Engineer: The target is bacterial 7,8-dihydroneopterin aldolase.

Target sequence: MDRIIIEDLQVYAYHGVAQEERTIGQMFFVSLRIGSNLERAAASDDVNDTLNYADLCNDVQTVMQSGKCNLIEAAAMNIIQHLFRKYSDIAEISITLKKPWAPMGHHLKYAAVELERKRGDKDEW

Starting minibinder: SFREEMRALFRKHGLSEDDFQQFSAKLEHTGENADLPLRFARLMGIPSLIEAVEEVRELNREYQAQ

Folding the sequences together gives this model.
Amino acid sequence: MDRIIIEDLQVYAYHGVAQEERTIGQMFFVSLRIGSNLERAAASDDVNDTLNYADLCNDVQTVMQSGKCNLIEAAAMNIIQHLFRKYSDIAEISITLKKPWAPMGHHLKYAAVELERKRGDKDEW
Amino acid sequence: SFREEMRALFRKHGLSEDDFQQFSAKLEHTGENADLPLRFARLMGIPSLIEAVEEVRELNREYQAQ
Repeated sequence: MDRIIIEDLQVYAYHGVAQEERTIGQMFFVSLRIGSNLERAAASDDVNDTLNYADLCNDVQTVMQSGKCNLIEAAAMNIIQHLFRKYSDIAEISITLKKPWAPMGHHLKYAAVELERKRGDKDEW
Repeated sequence: SFREEMRALFRKHGLSEDDFQQFSAKLEHTGENADLPLRFARLMGIPSLIEAVEEVRELNREYQAQ
């Protein structure tokens, strides 16, 4: 399956359980691998025949900044659900959501979740 | 500059460039009030991060006194 890839889009947001996370915020990194048939765009050379990755980045930023989830799993699922709803041509989405200053008393580069969904999978609201 | 001295303080304490960029972003979003990012550093519970941010707070006072 053809894919569009966005790697480590930086988004400042306020997800987290701790009050400091929800008031001070932090930088998150969002990566997407979006499965879609790209044959029409490849043949036409027309930007209107593909998924515009600039629009995808704006959508991710908007969803990440539209609220405060407790869990990055929920924030990641909100992005997946928004993209499926907005773009009928998306068949699959894989997302990695990284939280570099993650948990309590451990020195690590990041904690992350990775979710993968196909269009028509059961919603896990 | 203040920013470069902050980067040097982070490096002194063995913190990554990513840690420095995260701290810098917090300063931008909290109006450069180092007290708020220090609260976040204490939440993380990483001694080297706490020590670095405390030194940044003192450095900020020195720059404000100029």

Analyst: All the structures and binding outcomes here are computed by a model, and none is measured.

Engineer: Would L49M, in the binder's fourth helix, make it better?

Analyst: Probably not; predicted binding looks unchanged. Leucine packs against target W101, and methionine keeps that contact while reaching target H107. Elsewhere, binder K26 loses touch with target I24. Either hydrophobic side chain seems to serve, and L49 stays.

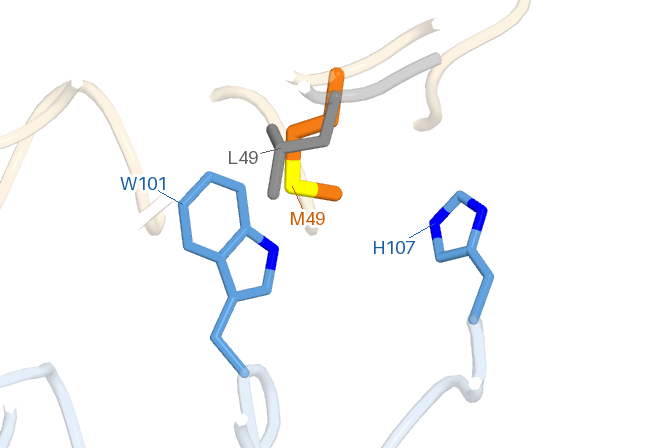
L49M near target W101 and H107, with the old side chain gray, the new one orange and target residues blue. Each close-up shows one of several predicted models, with close polar atoms joined by dashes; the description keeps to bonds found in a majority of the models.

Engineer: Does I46M, in a binder loop, undermine what the parent does well?

Analyst: Yes, it is predicted to weaken binding. Isoleucine rests against target H106 and H107, whereas the model cannot place methionine with confidence. A compact, branched side chain may suit this spot better than a flexible one, but that is tentative. I46 stays.

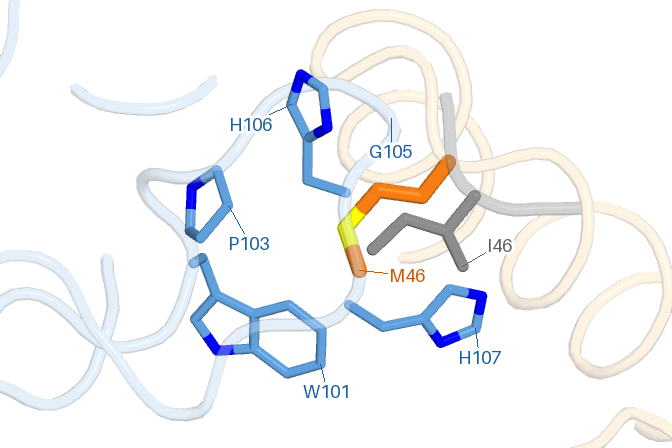
I46M with target W101, P103, G105, H106 and H107.

Engineer: Would K26M, in the second helix, count as affinity maturation?

Analyst: Yes, predicted affinity rises greatly. Lysine packs against target I24 and W101 and hydrogen-bonds to the backbone of target G25. Methionine gives up that bond, keeps the packing and adds target Q26. Binder Q22 also shifts from target P100 to Q26, and binder R39 loses its salt bridge to target E20. The likely benefit is having an uncharged, greasy side chain between isoleucine and tryptophan, where a charge is costly to bury. This variant becomes the parent.

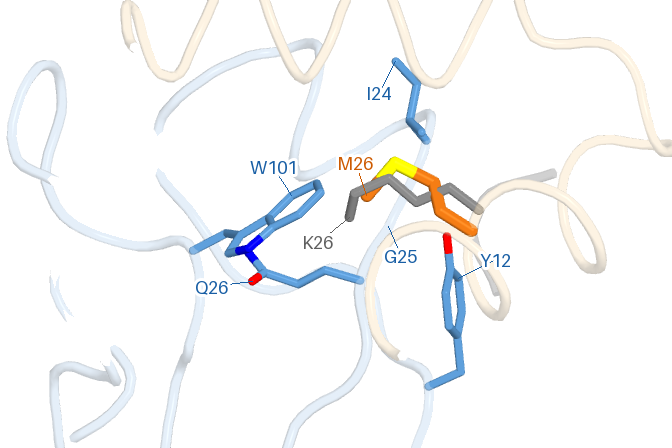
K26M with target Y12, I24, G25, Q26 and W101.

Engineer: Does Q22R, on the same helix, make the binder stickier?

Analyst: No, it is predicted to be far less sticky. Glutamine lies against target Q26, M27 and W101 and hydrogen-bonds to the M27 backbone. Arginine still touches W101 but turns toward target P100 and the backbone of K109, where it forms a hydrogen bond. That apparently cannot make up for leaving the strand bearing Q26 and M27. The parent keeps Q22.

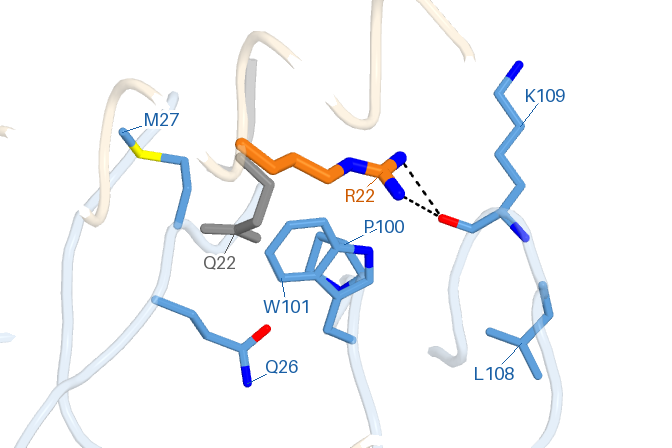
Q22R with target Q26, M27, P100, W101 and K109.

Engineer: Would A25D, also in the second helix, improve the binder?

Analyst: Probably not; the prediction is about level. Alanine touches target Y12, while aspartate touches target M27 instead, and binder Q22 moves from target Q26 to P100. The position seems able to accept a charge without profiting from it, so the replacement is dropped.

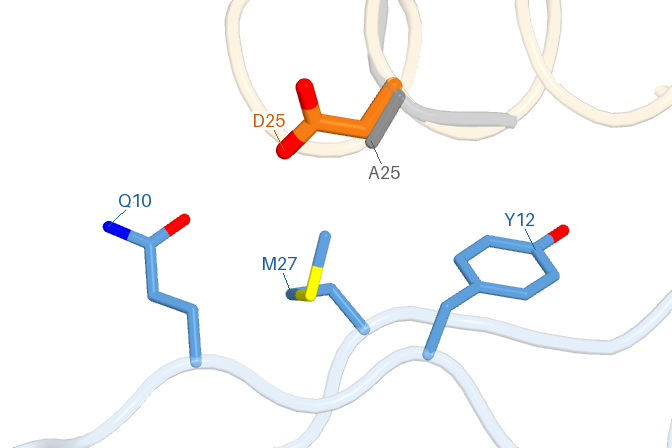
A25D with target Q10, Y12 and M27.

Engineer: Does F40Q, in the third helix, undercut the parent?

Analyst: Yes, severely, according to the model. The phenylalanine ring sits among target E20, E21, I24, Q26 and W101. Glutamine gains a hydrogen bond to the backbone of target G25 but no longer packs against E20 or Q26. A slim polar side chain probably fills too little of the space the ring occupies. F40 is retained.

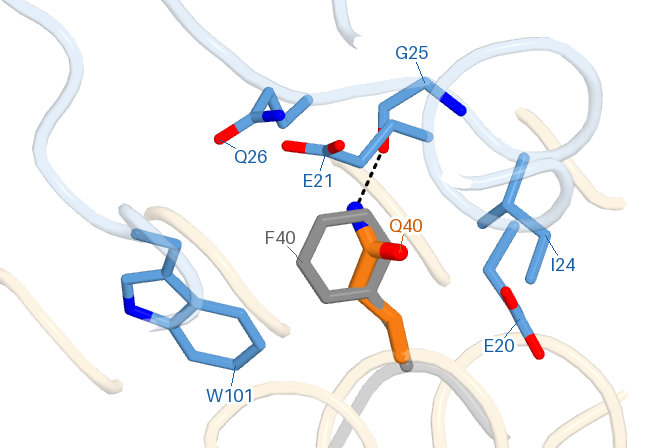
F40Q with target E20, E21, I24, G25, Q26 and W101.

Engineer: Is D19Q, in the second helix, an affinity-maturing change?

Analyst: No, it sharply erodes predicted affinity. In this parent, aspartate hydrogen-bonds to target W101 and H107, while glutamine merely leans on W101. Binder Q22 also slips toward target P100, losing Q26 and both its packing and its backbone bond at M27. The short carboxylate seems well suited to accepting hydrogen bonds from those rings, and it stays.

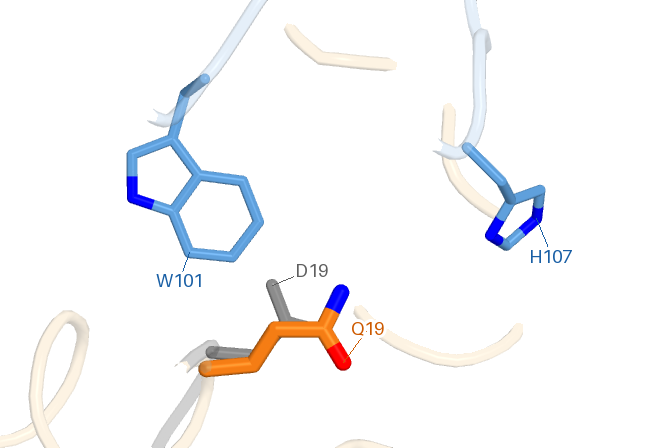
D19Q with target W101 and H107.

Engineer: Does A25M give the binder a firmer hold?

Analyst: No, it is expected to hold about equally well. Methionine keeps alanine's contact with target Y12 and extends to target M27. The extra hydrophobic contact brings no evident benefit, so the parent keeps alanine.

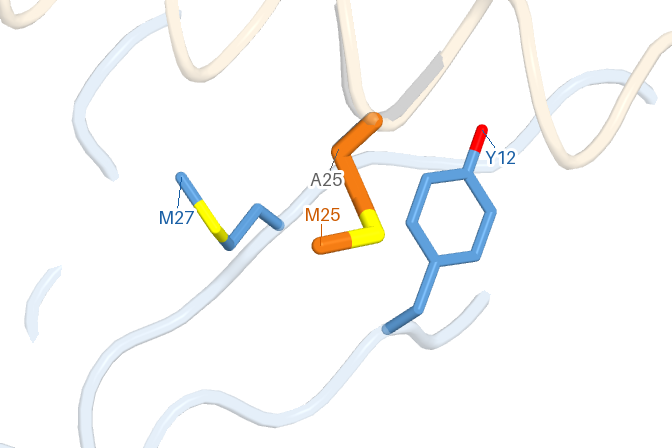
A25M with target Y12 and M27.

Engineer: Would F40Y make a better binder?

Analyst: Probably, yes; predicted binding improves. Tyrosine preserves the ring's packing against target E20, E21, I24, Q26 and W101, and adds hydrogen bonds to Q26 and the W101 backbone. Nearby, binder R39 regains its packing and salt bridge with target E20, while binder Q22 loses contact with Q26. Set beside glutamine, this suggests that a polar group helps here when an aromatic ring still fills the space. The new parent carries M26 and Y40.

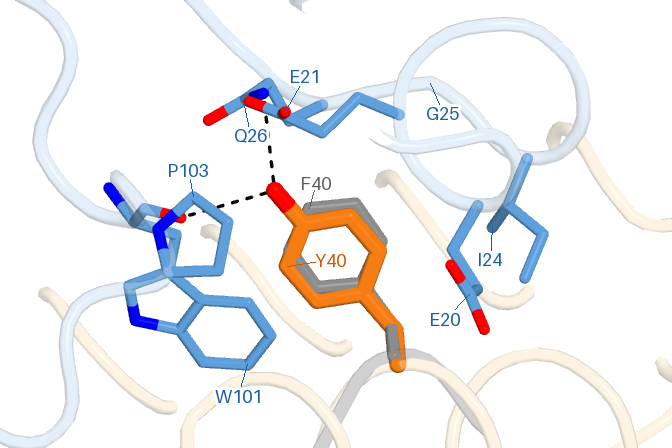
F40Y with target E20, E21, I24, Q26 and W101.

Engineer: Does D19N compromise what this parent does well?

Analyst: Yes, the predicted loss is large. Asparagine forms neither of aspartate's hydrogen bonds to target W101 and H107, and only grazes W101. Packing also disappears between binder F23 and target W101, binder R39 and target E20, and binder M44 and target P103. Since asparagine is close to aspartate in size, the charged carboxylate itself appears to matter, which fits the glutamine result too. D19 remains.

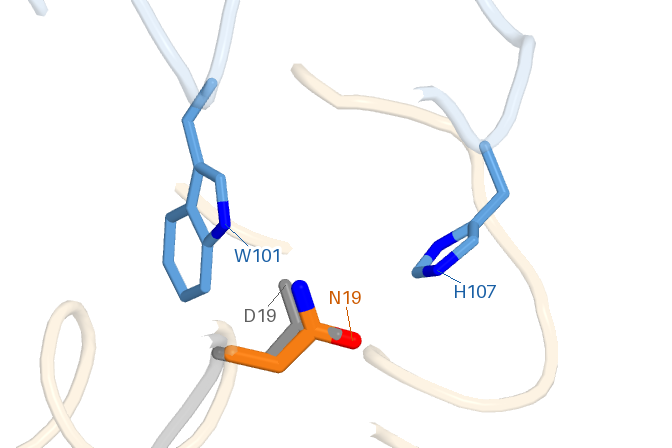
D19N with target W101 and H107.

Engineer: Would L15F, in a binder loop, mature affinity?

Analyst: No, computed affinity stays flat. Leucine just brushes target H107, and phenylalanine packs against it. Binder F10 gains contact with target W101 and binder Q22 with target Q26, but binder R39 loses its salt bridge to target E20. These shifts may offset one another, and L15 is kept.

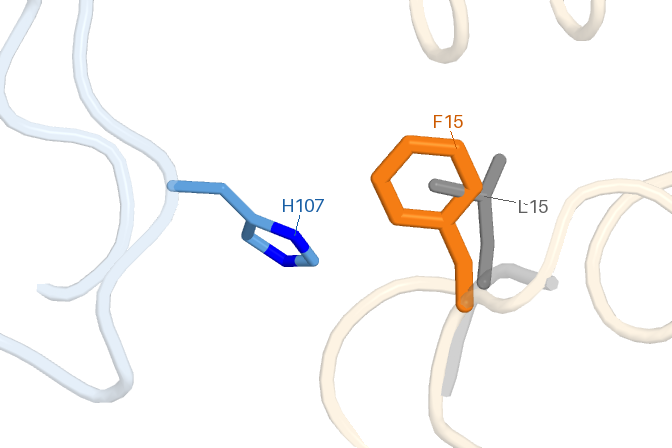
L15F with target H107.

Engineer: With Y40 now in place, does Q22R make the binder stickier?

Analyst: No, it is again much less sticky in the model. Arginine abandons glutamine's packing and backbone bond at target M27, lying against target P100 and W101 and bonding to the K109 backbone. Binder A25 also loses target Y12. The same detour in both parents suggests that arginine is a poor fit here, so Q22 stays.

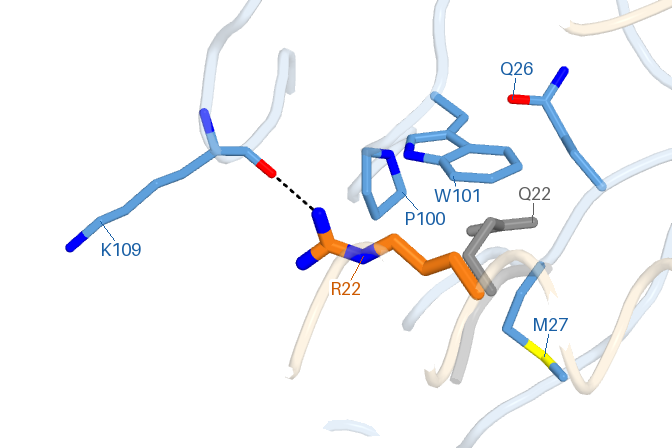
Q22R with target Q26, M27, P100, W101 and K109.

Engineer: Would R39Y, in the third helix, be an improvement?

Analyst: Probably not; predicted binding looks far worse. Arginine packs against target E20 and I24 and forms a salt bridge with E20, whereas tyrosine finds no stable contact. Binder M26 and Y40 stop packing against target Q26, though binder Q22 picks it up, and binder F23 loses target W101. Other variants lose the salt bridge without a net penalty, so the wider loss of packing probably contributes. R39 is retained.

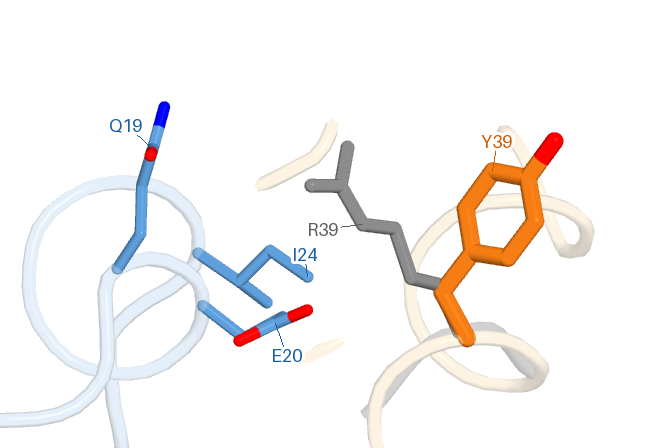
R39Y with target Q19, E20 and I24.

Engineer: Does L49E undermine the parent's hold on the target?

Analyst: Yes, it is predicted to weaken it greatly. Leucine packs against target W101, but the placement of glutamate is too uncertain to describe contacts. Given that methionine is tolerated, a plausible reading is that this position needs a hydrophobic side chain and cannot easily bury a charge. L49 stays.

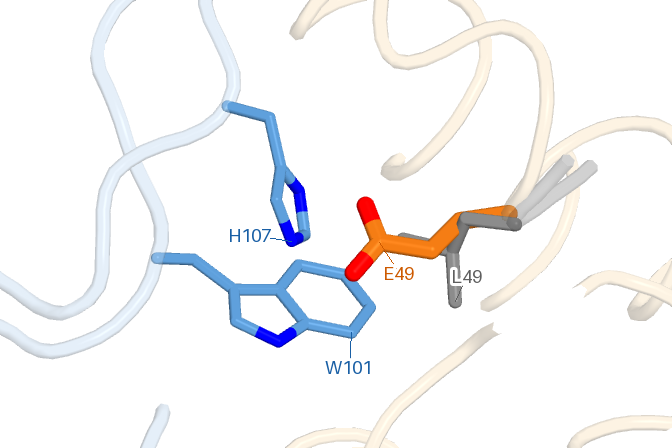
L49E with target W101 and H107.

Engineer: Does A25V qualify as an affinity-maturing change?

Analyst: No, predicted affinity hardly moves. Valine keeps the contact with target Y12 and adds target M27, as methionine does. With aspartate also neutral, binder position 25 looks permissive, and alanine remains.

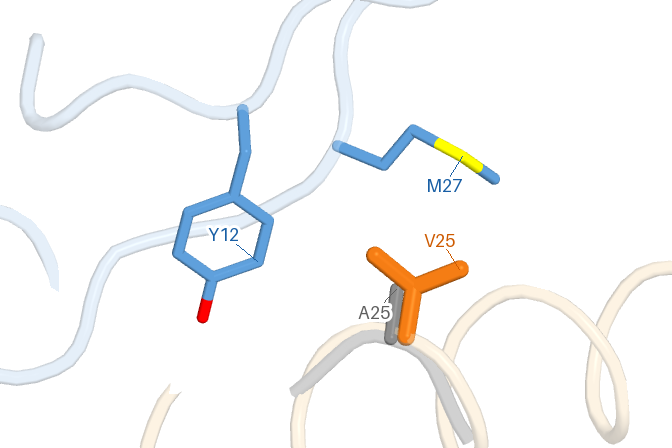
A25V with target Y12 and M27.

Engineer: Does M44F, in the third helix, make the binder cling more tightly?

Analyst: No, it is expected to cling far less tightly. Phenylalanine keeps methionine's packing against target W101 and P103 and the backbone-to-backbone bond with target G105, and adds target A102. Binder Q22 gains target Q26 as well. However, binder Y40 loses its bond to the W101 backbone, binder M26 loses target I24, and binder R39 stops packing against target E20. The rigid ring may nudge its neighbours out of register. M44 is kept.

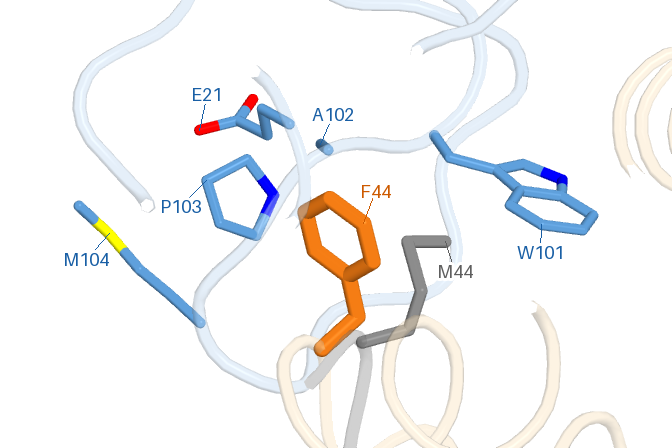
M44F with target E21, W101, A102, P103 and M104.

Engineer: Would Q22L make the binder better?

Analyst: Probably not; it looks much the same in the prediction. Leucine cannot make glutamine's hydrogen bond to the target M27 backbone, but it still packs against M27 and W101 and adds target F29 and P100. Binder A25 loses target Y12. Hydrophobic packing apparently substitutes for the bond, and staying against M27 may be what separates both residues from arginine. The parent keeps Q22.

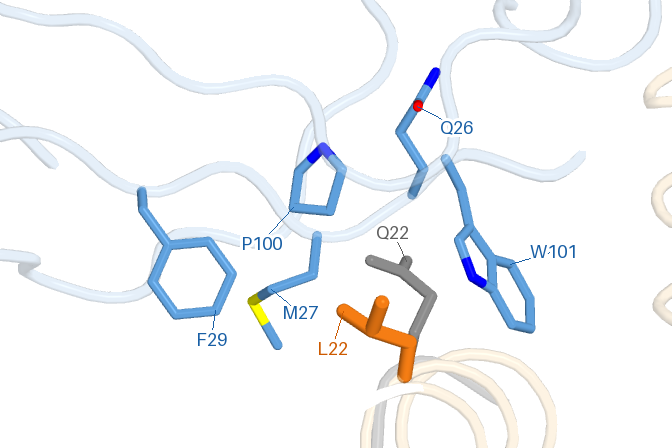
Q22L with target M27, F29, P100 and W101.

Engineer: Does M26L detract from the parent?

Analyst: Yes, predicted binding falls steeply. Leucine retains methionine's contacts with target I24, Q26 and W101 and adds target Y12. Binder M44 gains target A102, while binder Y40 stops packing against Q26. These contacts do not readily explain so large a drop. Perhaps the branched side chain fits less well than flexible methionine. M26 stays.

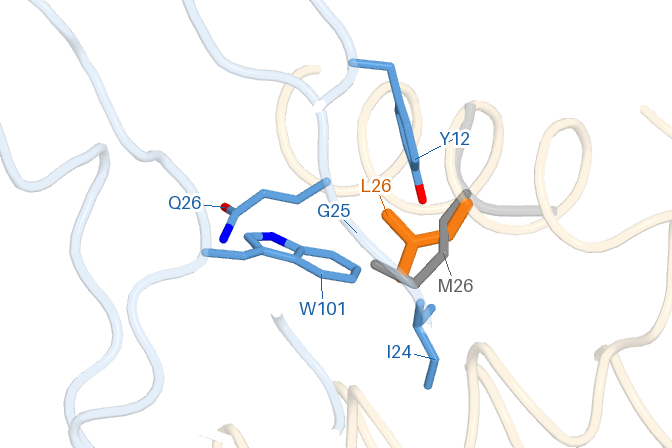
M26L with target Y12, I24, G25, Q26 and W101.

Engineer: Which design is best overall?

Analyst: The one carrying K26M and F40Y. It is predicted to bind far better than the starting design, and its interface is modelled with confidence.

Final sequence: SFREEMRALFRKHGLSEDDFQQFSAMLEHTGENADLPLRYARLMGIPSLIEAVEEVRELNREYQAQ

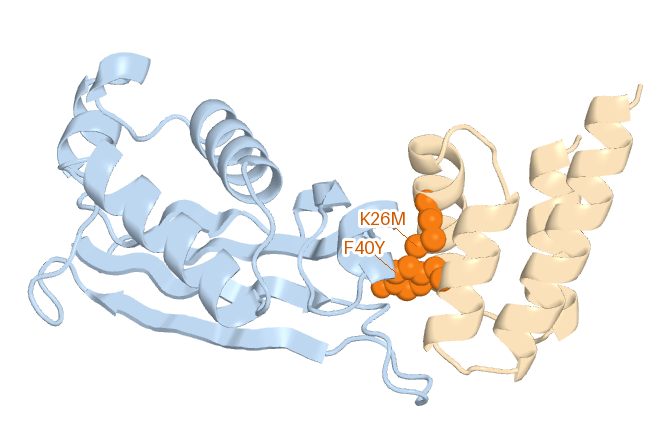
The whole final complex, with the target pale blue, the binder pale orange and the side chains that differ from the start as orange spheres.

Engineer: What does this target want from a binder?

Analyst: The predictions favor close packing around target W101 and the neighbouring I24 and Q26. On the binder, that means unbranched, hydrophobic methionine at 26 and an aromatic ring at 40, preferably tyrosine for its added hydrogen bonds. They also favor flexible methionine at 44, isoleucine at 46 against target H106 and H107, and leucine or methionine at 49.

The preferred charged residues are binder D19, bonding to target W101 and H107, and binder R39, lying against target E20 and I24. Binder position 22 accepts glutamine or leucine, both touching target M27, while extra bulk at 15 or 25 brings no predicted gain.

The model argues against amides at 19, arginine at 22, lysine or leucine at 26, tyrosine at 39, glutamine at 40, phenylalanine at 44, methionine at 46 and glutamate at 49. Across these variants, a new contact seems worth little if it disturbs the fit of the residues around it.